Client: The target is a bacterial lipoprotein-releasing system ATP-binding protein: MGEVVLEARGLAKGYGAGAARVEALRGVDLTVRAGEFVAVLGPSGSGKSTLLNLLGLMDRPSGGEVLVAGRPAAGMSEDGRAALRNRHVGFVFQFDALMPEFTVLENVLMPGRIAAAGGAPMDGLEARARELLSVLGVEALAERFPPELSGGERQRAALARALLNKPGALLADEPTGNLDRPNAELVFSRLKELAGRYGVAIVMVTHNEDSVGYASRTVRLRDGRLAEERP

The starting nanobody, numbered sequentially, is: QVQLVESGGGLVQPGGSLRLSCAASGFTFSKKSMYWVRQAPGKGPEWLSHMSGSEGSKKYTDSVKGRFTISRDNAKNTLYLQMNSLKPDDTAVYYCVAVIDLAAQLFYWGQGTQVTVSS

Predicted complex (target, then binder):
């Protein structure tokens, strides 16, 4: 039985004013548990990225609330929200943003070295980085530089980087948007494996229907509301 | 656009001092954690020092503790590293790093400034 890691309660978000106002989310309820891989599907403009940014505390809701690791984010200062996010959440975006000046291994270690320079323990960081790269099928590339990798390989390295500090939640925004079908399916397969092996709660927003066969469950977002859910 | 420009490096004798500067633009400098990182020839990056944005706390790795001092001037959007009692082992390219958001993997590096410690 997995603990609840992310929760949205009546989550609403609007932008603009008057006739130009857009309601990106119109009261979304979602509970994501450790070890779940949830695919949030929907067309462009359905509110997928808005949902992800609210769940990850990158933006504030207009209504409702988000809880991360059981802690309500409502009423927290920006510093408190950043601390909670940095402890519990990793993000992956459509573009990998690996630093071309550093090897794959050095890129994956970067969030751990940042945390260690701030006083966190450093034990086992390289071993963990190599284990994550191995699960993601790119450990043989650890000593290569990002320009030497394909886009799919870079995206899998970026997943390893996002998981290095052991977040309870991974939020992925169109992580396969620049990949061909075989590479996209490989990423979905590895996300499923990561959720199972590490117990991380994964929320992926995507328009890619091929994700359905890999996710623990699928929810569909249309016009700012969840339309269906697959158990 | 985020920019970080390091300066102040150079050749110095063992036991000498240097002050590095990092001019920052394109983000709210006063609110962001800043780091100094160095990379010696043939070595991976070594994270030397951290200054938090919100509380102004300072941290140092053991190899530089007591010799190096990190500071910032928010009016000038500039980060500093005062380096005293320099040793040949301190020879490296020195980078400043801005961490805009750790969870989102938004890290930015400058171009680096060379420090060479030799007689």
């Amino acid at each position: 039985m997995g603990e609840v890691v992310l929760e949205a309660r009546g989550l609403a978000k609007g932008y603009g004013a008057g006739a130009a106002r857009v309601e990106a989310l119109r009261g979304v309820d979602l509970t994501v548990r450790a070890g779940e891989f949830v695919a949030v599907l929907g067309p462009s403009g359905s509110g997928k990225s808005t949902l992800l940014n609210l769940l990850g505390l990158m933006d504030r809701p207009s209504g409702g609330e988000v809880l991360v690791a059981g802690r309500p984010a409502a009423g927290m200062s920006e510093d408190g929200r950043a601390a909670l996010r940095n402890r519990h959440v990793g993000f992956v975006f459509q573009f990998d943003a690996l630093m071309p000046e550093f090897t794959v291994l050095e890129n994956v270690l970067m969030p751990g070295r940042i945390a260690a320079a701030g006083g966190a323990p450093m034990d086992g960081l390289e071993a963990r980085a190599r284990e994550l790269l191995s699960v993601l099928g790119v450990e043989a590339l650890a000593e290569r530089f990002p320009p030497e990798l394909s886009g799919g390989e870079r995206q899998r390295a970026a997943l390893a980087r996002a998981l290095l500090n052991k977040p309870g939640a991974l939020l992925a925004d169109e992580p396969t948007g620049n990949l061909d079908r075989p590479n996209a399916e490989l990423v979905f397969s590895r996300l499923k494996e990561l959720a199972g092996r590490y117990g991380v709660a994964i929320v992926m927003v995507t328009h890619n229907e091929d994700s359905v066969g890999y996710a623990s469950r699928t929810v569909r977002l249309r016009d700012g509301r969840l339309a269906e859910e697959r158990p | 656009q985020v920019q970080l420009v390091e300066s102040g490096g150079g050749l110095v004798q063992p036991g000498g001092s240097l002050r590095l500067s990092c001019a920052a633009s394109g983000f709210t400098f006063s609110k962001k954690s800043m780091y100094w990182v160095r990379q010696a020839p043939g070595k991976g990056p070594e994270w030397l020092s951290h200054m938090s944005g919100s509380e102004g706390s300072k941290k140092y790795t053991d190899s530089v503790k007591g010799r190096f001092t990190i500071s910032r001037d928010n009016a000038k959007n500039t980060l500093y590293l005062q380096m005293n009692s320099l040793k040949p082992d301190d020879t490296a390219v020195y980078y400043c790093v801005a961490v805009i958001d750790l969870a989102a993997q938004l890290f930015y590096w400058g171009q680096g400034t060379q420090v060479t410690v030799s007689s």

Consultant: The structures and outcomes here all come from computational prediction, and none is measured.

Client: Is L102→A in the nanobody something I'd regret ordering, binding-wise?

Consultant: Probably; predicted binding gets worse. L102, in the CDR3 loop, rests against the target's N86, P111 and I114. With alanine the binder has no reliable placement, which suggests that leucine's longer nonpolar side chain helps anchor the loop.

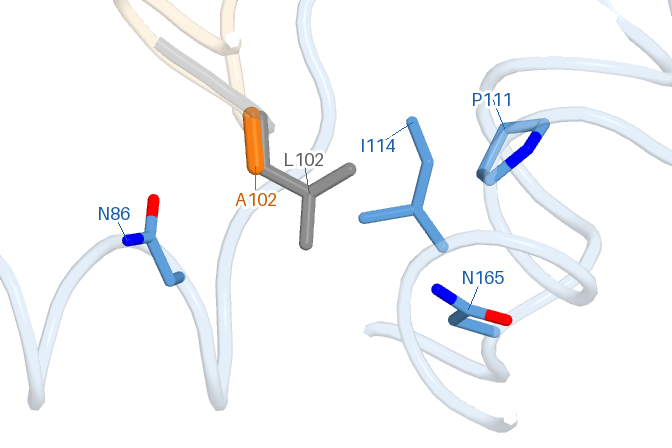
L102→A, with the old side chain in gray, the new one in orange and target residues N86, P111, I114 and N165 in blue. Only one of the repeated predictions is pictured each time, with dashes for its possible hydrogen bonds; the text follows the consensus of the predictions, so the two can differ.

Client: My colleague thinks A103→I binds more poorly than the starting design. Is that true?

Consultant: Yes, the prediction is far worse. A103, also in CDR3, sits against the target's R85 and F91, and its backbone hydrogen-bonds to N86 and to the backbone of F91. The isoleucine variant finds no convincing pose. With the backbone so close to the target, there is probably little room for a branched side chain.

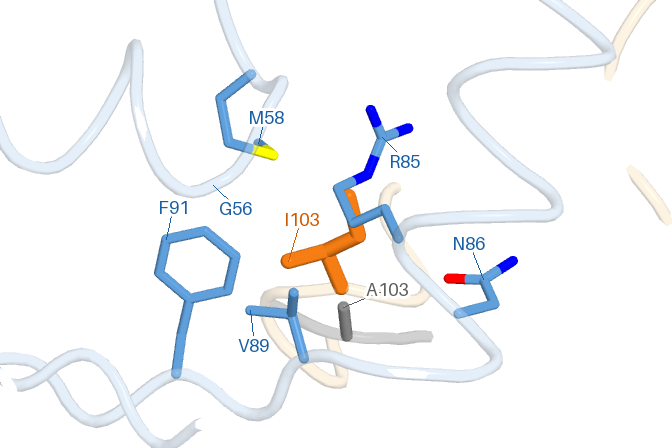
A103→I laid onto the earlier design's pose, with target residues M58, R85, N86 and F91.

Client: Is the A103→L variant a weaker or stronger partner for the target?

Consultant: Much weaker, the prediction says. Leucine branches one carbon farther from the backbone than isoleucine, yet it too leaves the binder without a dependable pose. That points to the bulk beside the target's R85 and F91, more than the position of the branch.

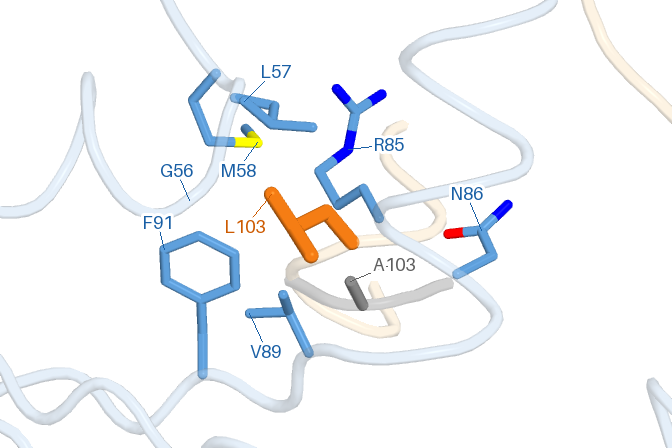
A103→L laid onto the earlier design's pose, with target residues M58, R85, N86 and F91.

Client: Would I regret ordering A103→Y?

Consultant: Probably; binding is predicted to be far worse. An aromatic ring could in principle stack with the target's F91, but no trustworthy complex emerges. All three replacements are larger than alanine, which fits the idea of a cramped site.

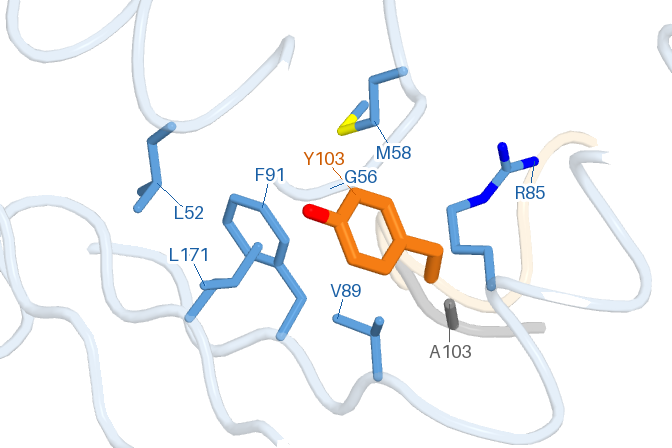
A103→Y, with target residues M58, R85, V89 and F91.

Client: My colleague expects F107→L to bind more poorly than the best design so far. What is your opinion?

Consultant: The prediction agrees with your colleague. F107, in CDR3, lies against M110 and I114 on a target helix, and leucine reaches only I114. The binder's A103 also loses its backbone hydrogen bond to F91, and new contacts from A103 to the target's N86 and from A104 to its M58 don't make up the difference. A broad ring seems to cover this nonpolar patch better.

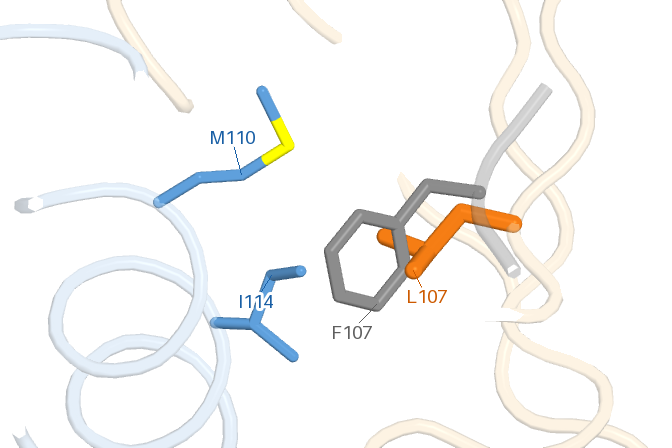
F107→L, with target residues M110 and I114.

Client: Does D101→I make a weaker or stronger partner?

Consultant: Weaker, as modelled. D101, in CDR3, touches the target's M58 and forms a salt bridge with its R85. Isoleucine touches both but has no charge to pair with arginine. The binder also loses hydrogen bonds from A103 to N86 and from Q105 to R161, along with H50's contact with G118. The salt bridge may therefore help hold the whole loop in position.

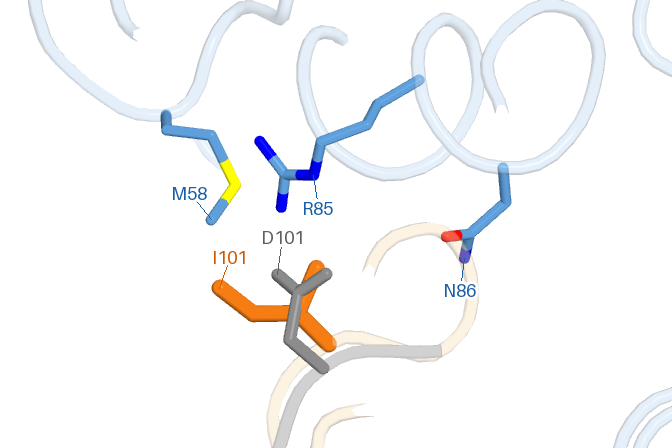
D101→I, with target residues M58, R85 and N86.

Client: Is F107→Y an order I'd regret?

Consultant: No, it improves predicted binding and becomes the best design so far. Tyrosine keeps the aromatic ring and lies against the same target residues, M110 and I114. No new hydrogen bond appears for its hydroxyl, so the contacts don't explain the gain. Y107 is carried forward.

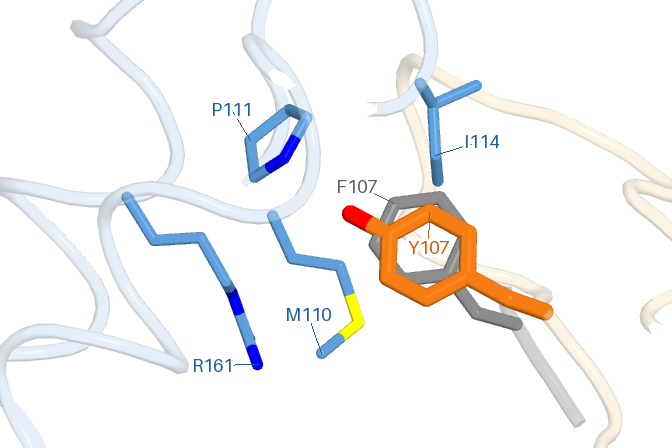
F107→Y, with target residues M110, P111, I114 and R161.

Client: Is my colleague right that adding D101→W gives poorer binding than the best design so far?

Consultant: Yes, far poorer in the prediction. Tryptophan gives up the salt bridge to the target's R85 and brings a large ring to the spot beside M58. The binder's position becomes uncertain, plausibly because crowding adds to the loss of charge.

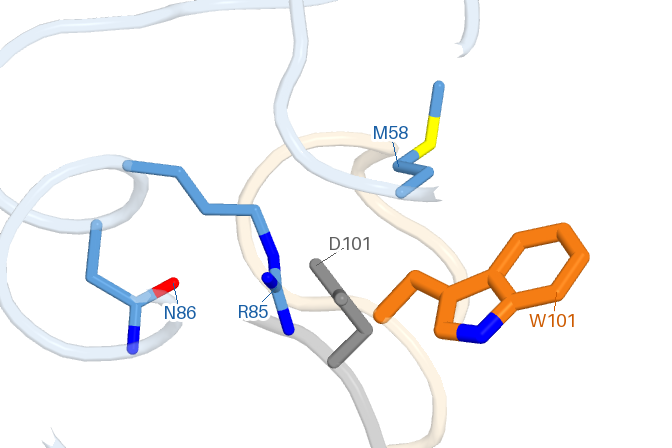
D101→W, with target residues M58, R85 and N86.

Client: And is Y35→D a weaker or stronger partner?

Consultant: Stronger, according to the prediction, so D35 joins Y107 in the best design so far. Y35, in CDR1, sits against the target's I114 and A117, which the shorter aspartate only grazes. The binder's K59 gains a contact with the target's G119, while its Q105 loses a hydrogen bond to the F91 backbone. These contacts offer no clear reason for the gain, though the ring at 35 is evidently dispensable.

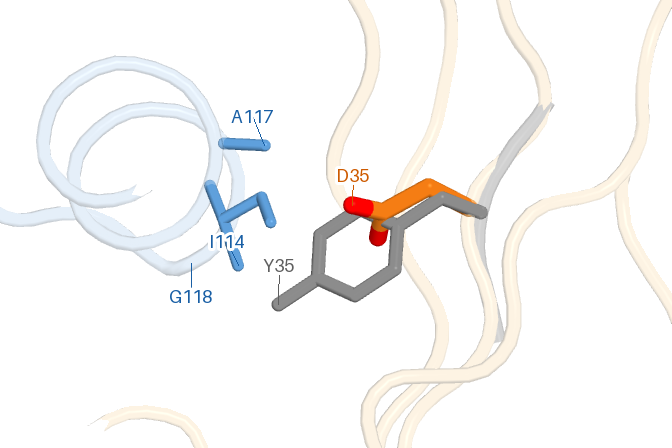
Y35→D, with target residues I114, A117 and G118.

Client: Would I be sorry to have ordered D101→K?

Consultant: Probably; predicted binding falls sharply. Lysine puts a positive charge where aspartate pairs with the target's positive R85, and the binder has no credible pose. Repulsion is a reasonable guess, although the uncharged replacements also do worse, so losing the salt bridge may be the common cause.

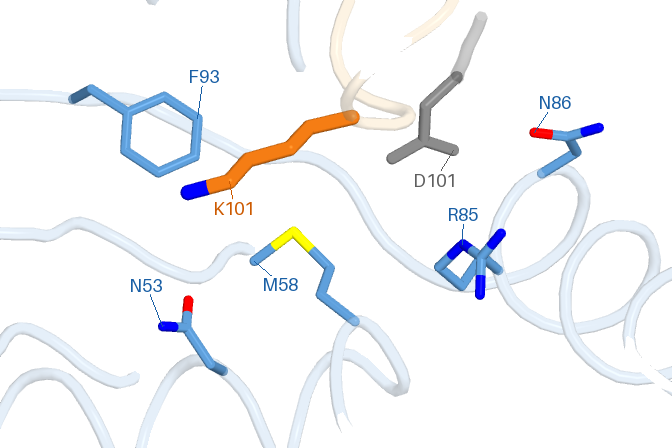
D101→K, with target residues M58, R85, N86 and F93.

Client: My colleague believes D101→P binds more poorly than the best design so far. Do you agree?

Consultant: Yes, it is expected to bind much more poorly, and its placement is unreliable. Proline cannot pair with the target's R85, and its ring restricts the backbone, which may distort CDR3. Even a compact side chain fails to stand in for aspartate.

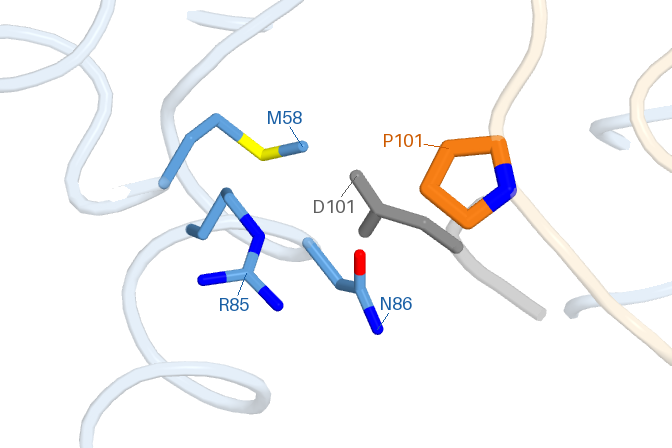
D101→P laid onto the earlier design's pose, with target residues M58, R85 and N86.

Client: Is L102→G weaker or stronger?

Consultant: Far weaker, by the prediction. In the best design so far, L102 nestles against the target's P111, I114 and A115, whereas glycine just brushes N86. The binder's A103 loses its hydrogen bond to N86, and new contacts from Q105 to the target's A162 and from Y107 to its P111 don't compensate. As with alanine, the likely cost is leaving a nonpolar hollow unfilled, and glycine may also loosen the loop.

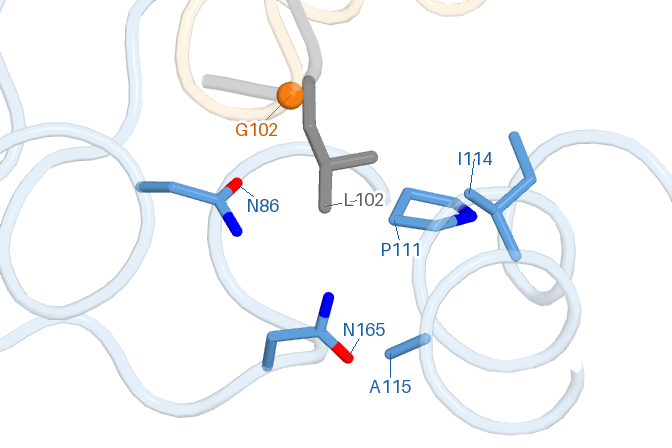
L102→G, with target residues N86, P111, I114 and A115.

Client: Is Y107→K something I'd regret ordering?

Consultant: Probably; computed binding is far worse. Tyrosine covers the target's M110 and I114, and with lysine the binder settles on no convincing pose. A flexible, charged side chain presumably suits that nonpolar surface poorly. Together with the leucine result, this argues for a ring at 107.

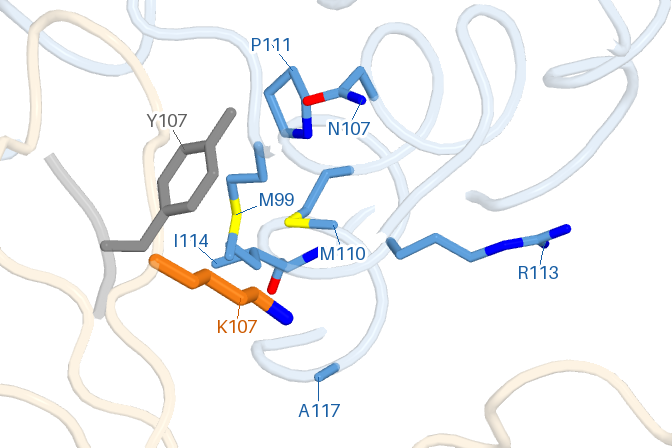
Y107→K laid onto the earlier design's pose, with target residues M110, P111, R113 and I114.

Client: My colleague thinks A104→L binds more poorly than the best design so far. Is that so?

Consultant: No, it is predicted to bind more strongly, and L104 is carried forward. A104, in CDR3, touches only the target's F93, while leucine reaches M58, R85 and F91 as well. It seems to fill a largely nonpolar space that alanine leaves open.

Its neighbours adjust too. The binder's A103 gains a contact with N86 but loses its backbone hydrogen bond to F91, Q105 regains its own bond to that backbone, and D101 no longer touches M58.

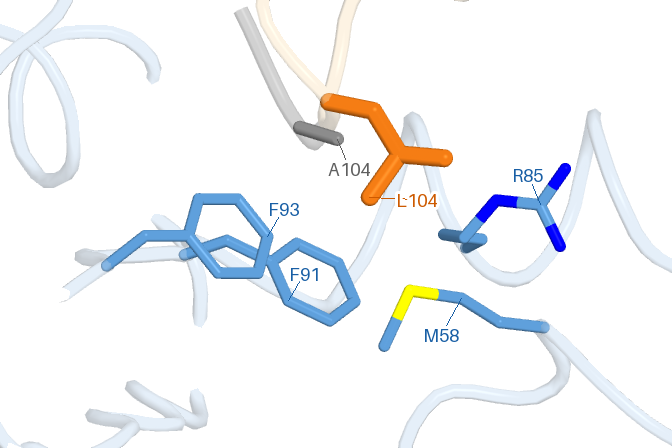
A104→L, with target residues M58, R85, F91 and F93.

Client: With L104 in place, is A103→L a weaker or stronger partner?

Consultant: Much weaker again in the prediction. A103 now fits against the target's R85, N86 and F91, with its backbone still hydrogen-bonded to N86, and leucine leaves the binder with no dependable pose. The changes elsewhere apparently make no extra room here.

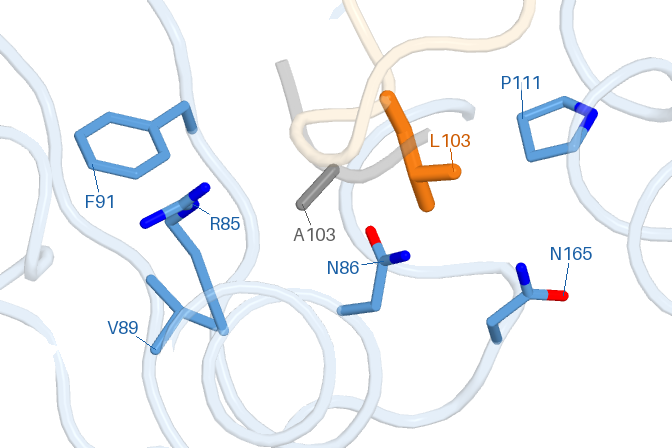
A103→L, with target residues R85, N86, V89 and F91.

Client: Which design is best overall?

Consultant: The one combining Y35→D, A104→L and F107→Y. Its predicted binding is far better than the starting design's, and its interface is modelled with confidence: QVQLVESGGGLVQPGGSLRLSCAASGFTFSKKSMDWVRQAPGKGPEWLSHMSGSEGSKKYTDSVKGRFTISRDNAKNTLYLQMNSLKPDDTAVYYCVAVIDLALQLYYWGQGTQVTVSS

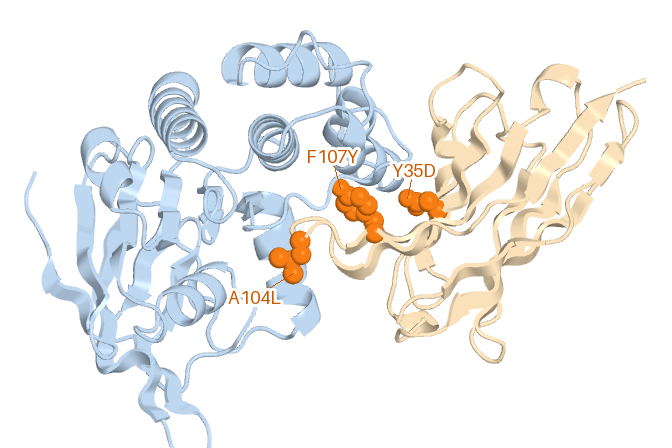
The whole final complex, with the target in pale blue, the binder in pale orange and the side chains changed from the start as orange spheres.

Client: So what does this target want from a binder?

Consultant: The predictions favor a closely fitted CDR3. They favor aspartate at 101 to pair with the target's R85, and leucine at 102 against P111, I114 and A115. Position 103 does best as alanine, with its backbone bonded to N86, while 104 benefits from leucine's reach across M58, R85, F91 and F93. At 107 they favor an aromatic ring over M110 and I114, tyrosine more than phenylalanine. In CDR1, aspartate at 35 outdoes tyrosine for reasons that remain unclear.

Other binder residues complete the modelled interface, though no change tests them. Q105 bonds to the F91 backbone, and V99 touches I114. Framework residues P45, W47 and W109 cover the target's M99, F102, E106 and the helix around M110, while H50 and K59 in CDR2 meet A117 to G119.

The predictions advise against removing the negative charge at 101, shrinking 102, adding bulk at 103 or giving up the ring at 107. Size has to be judged position by position, since the leucine that helps at 104 is strongly disfavored next door at 103.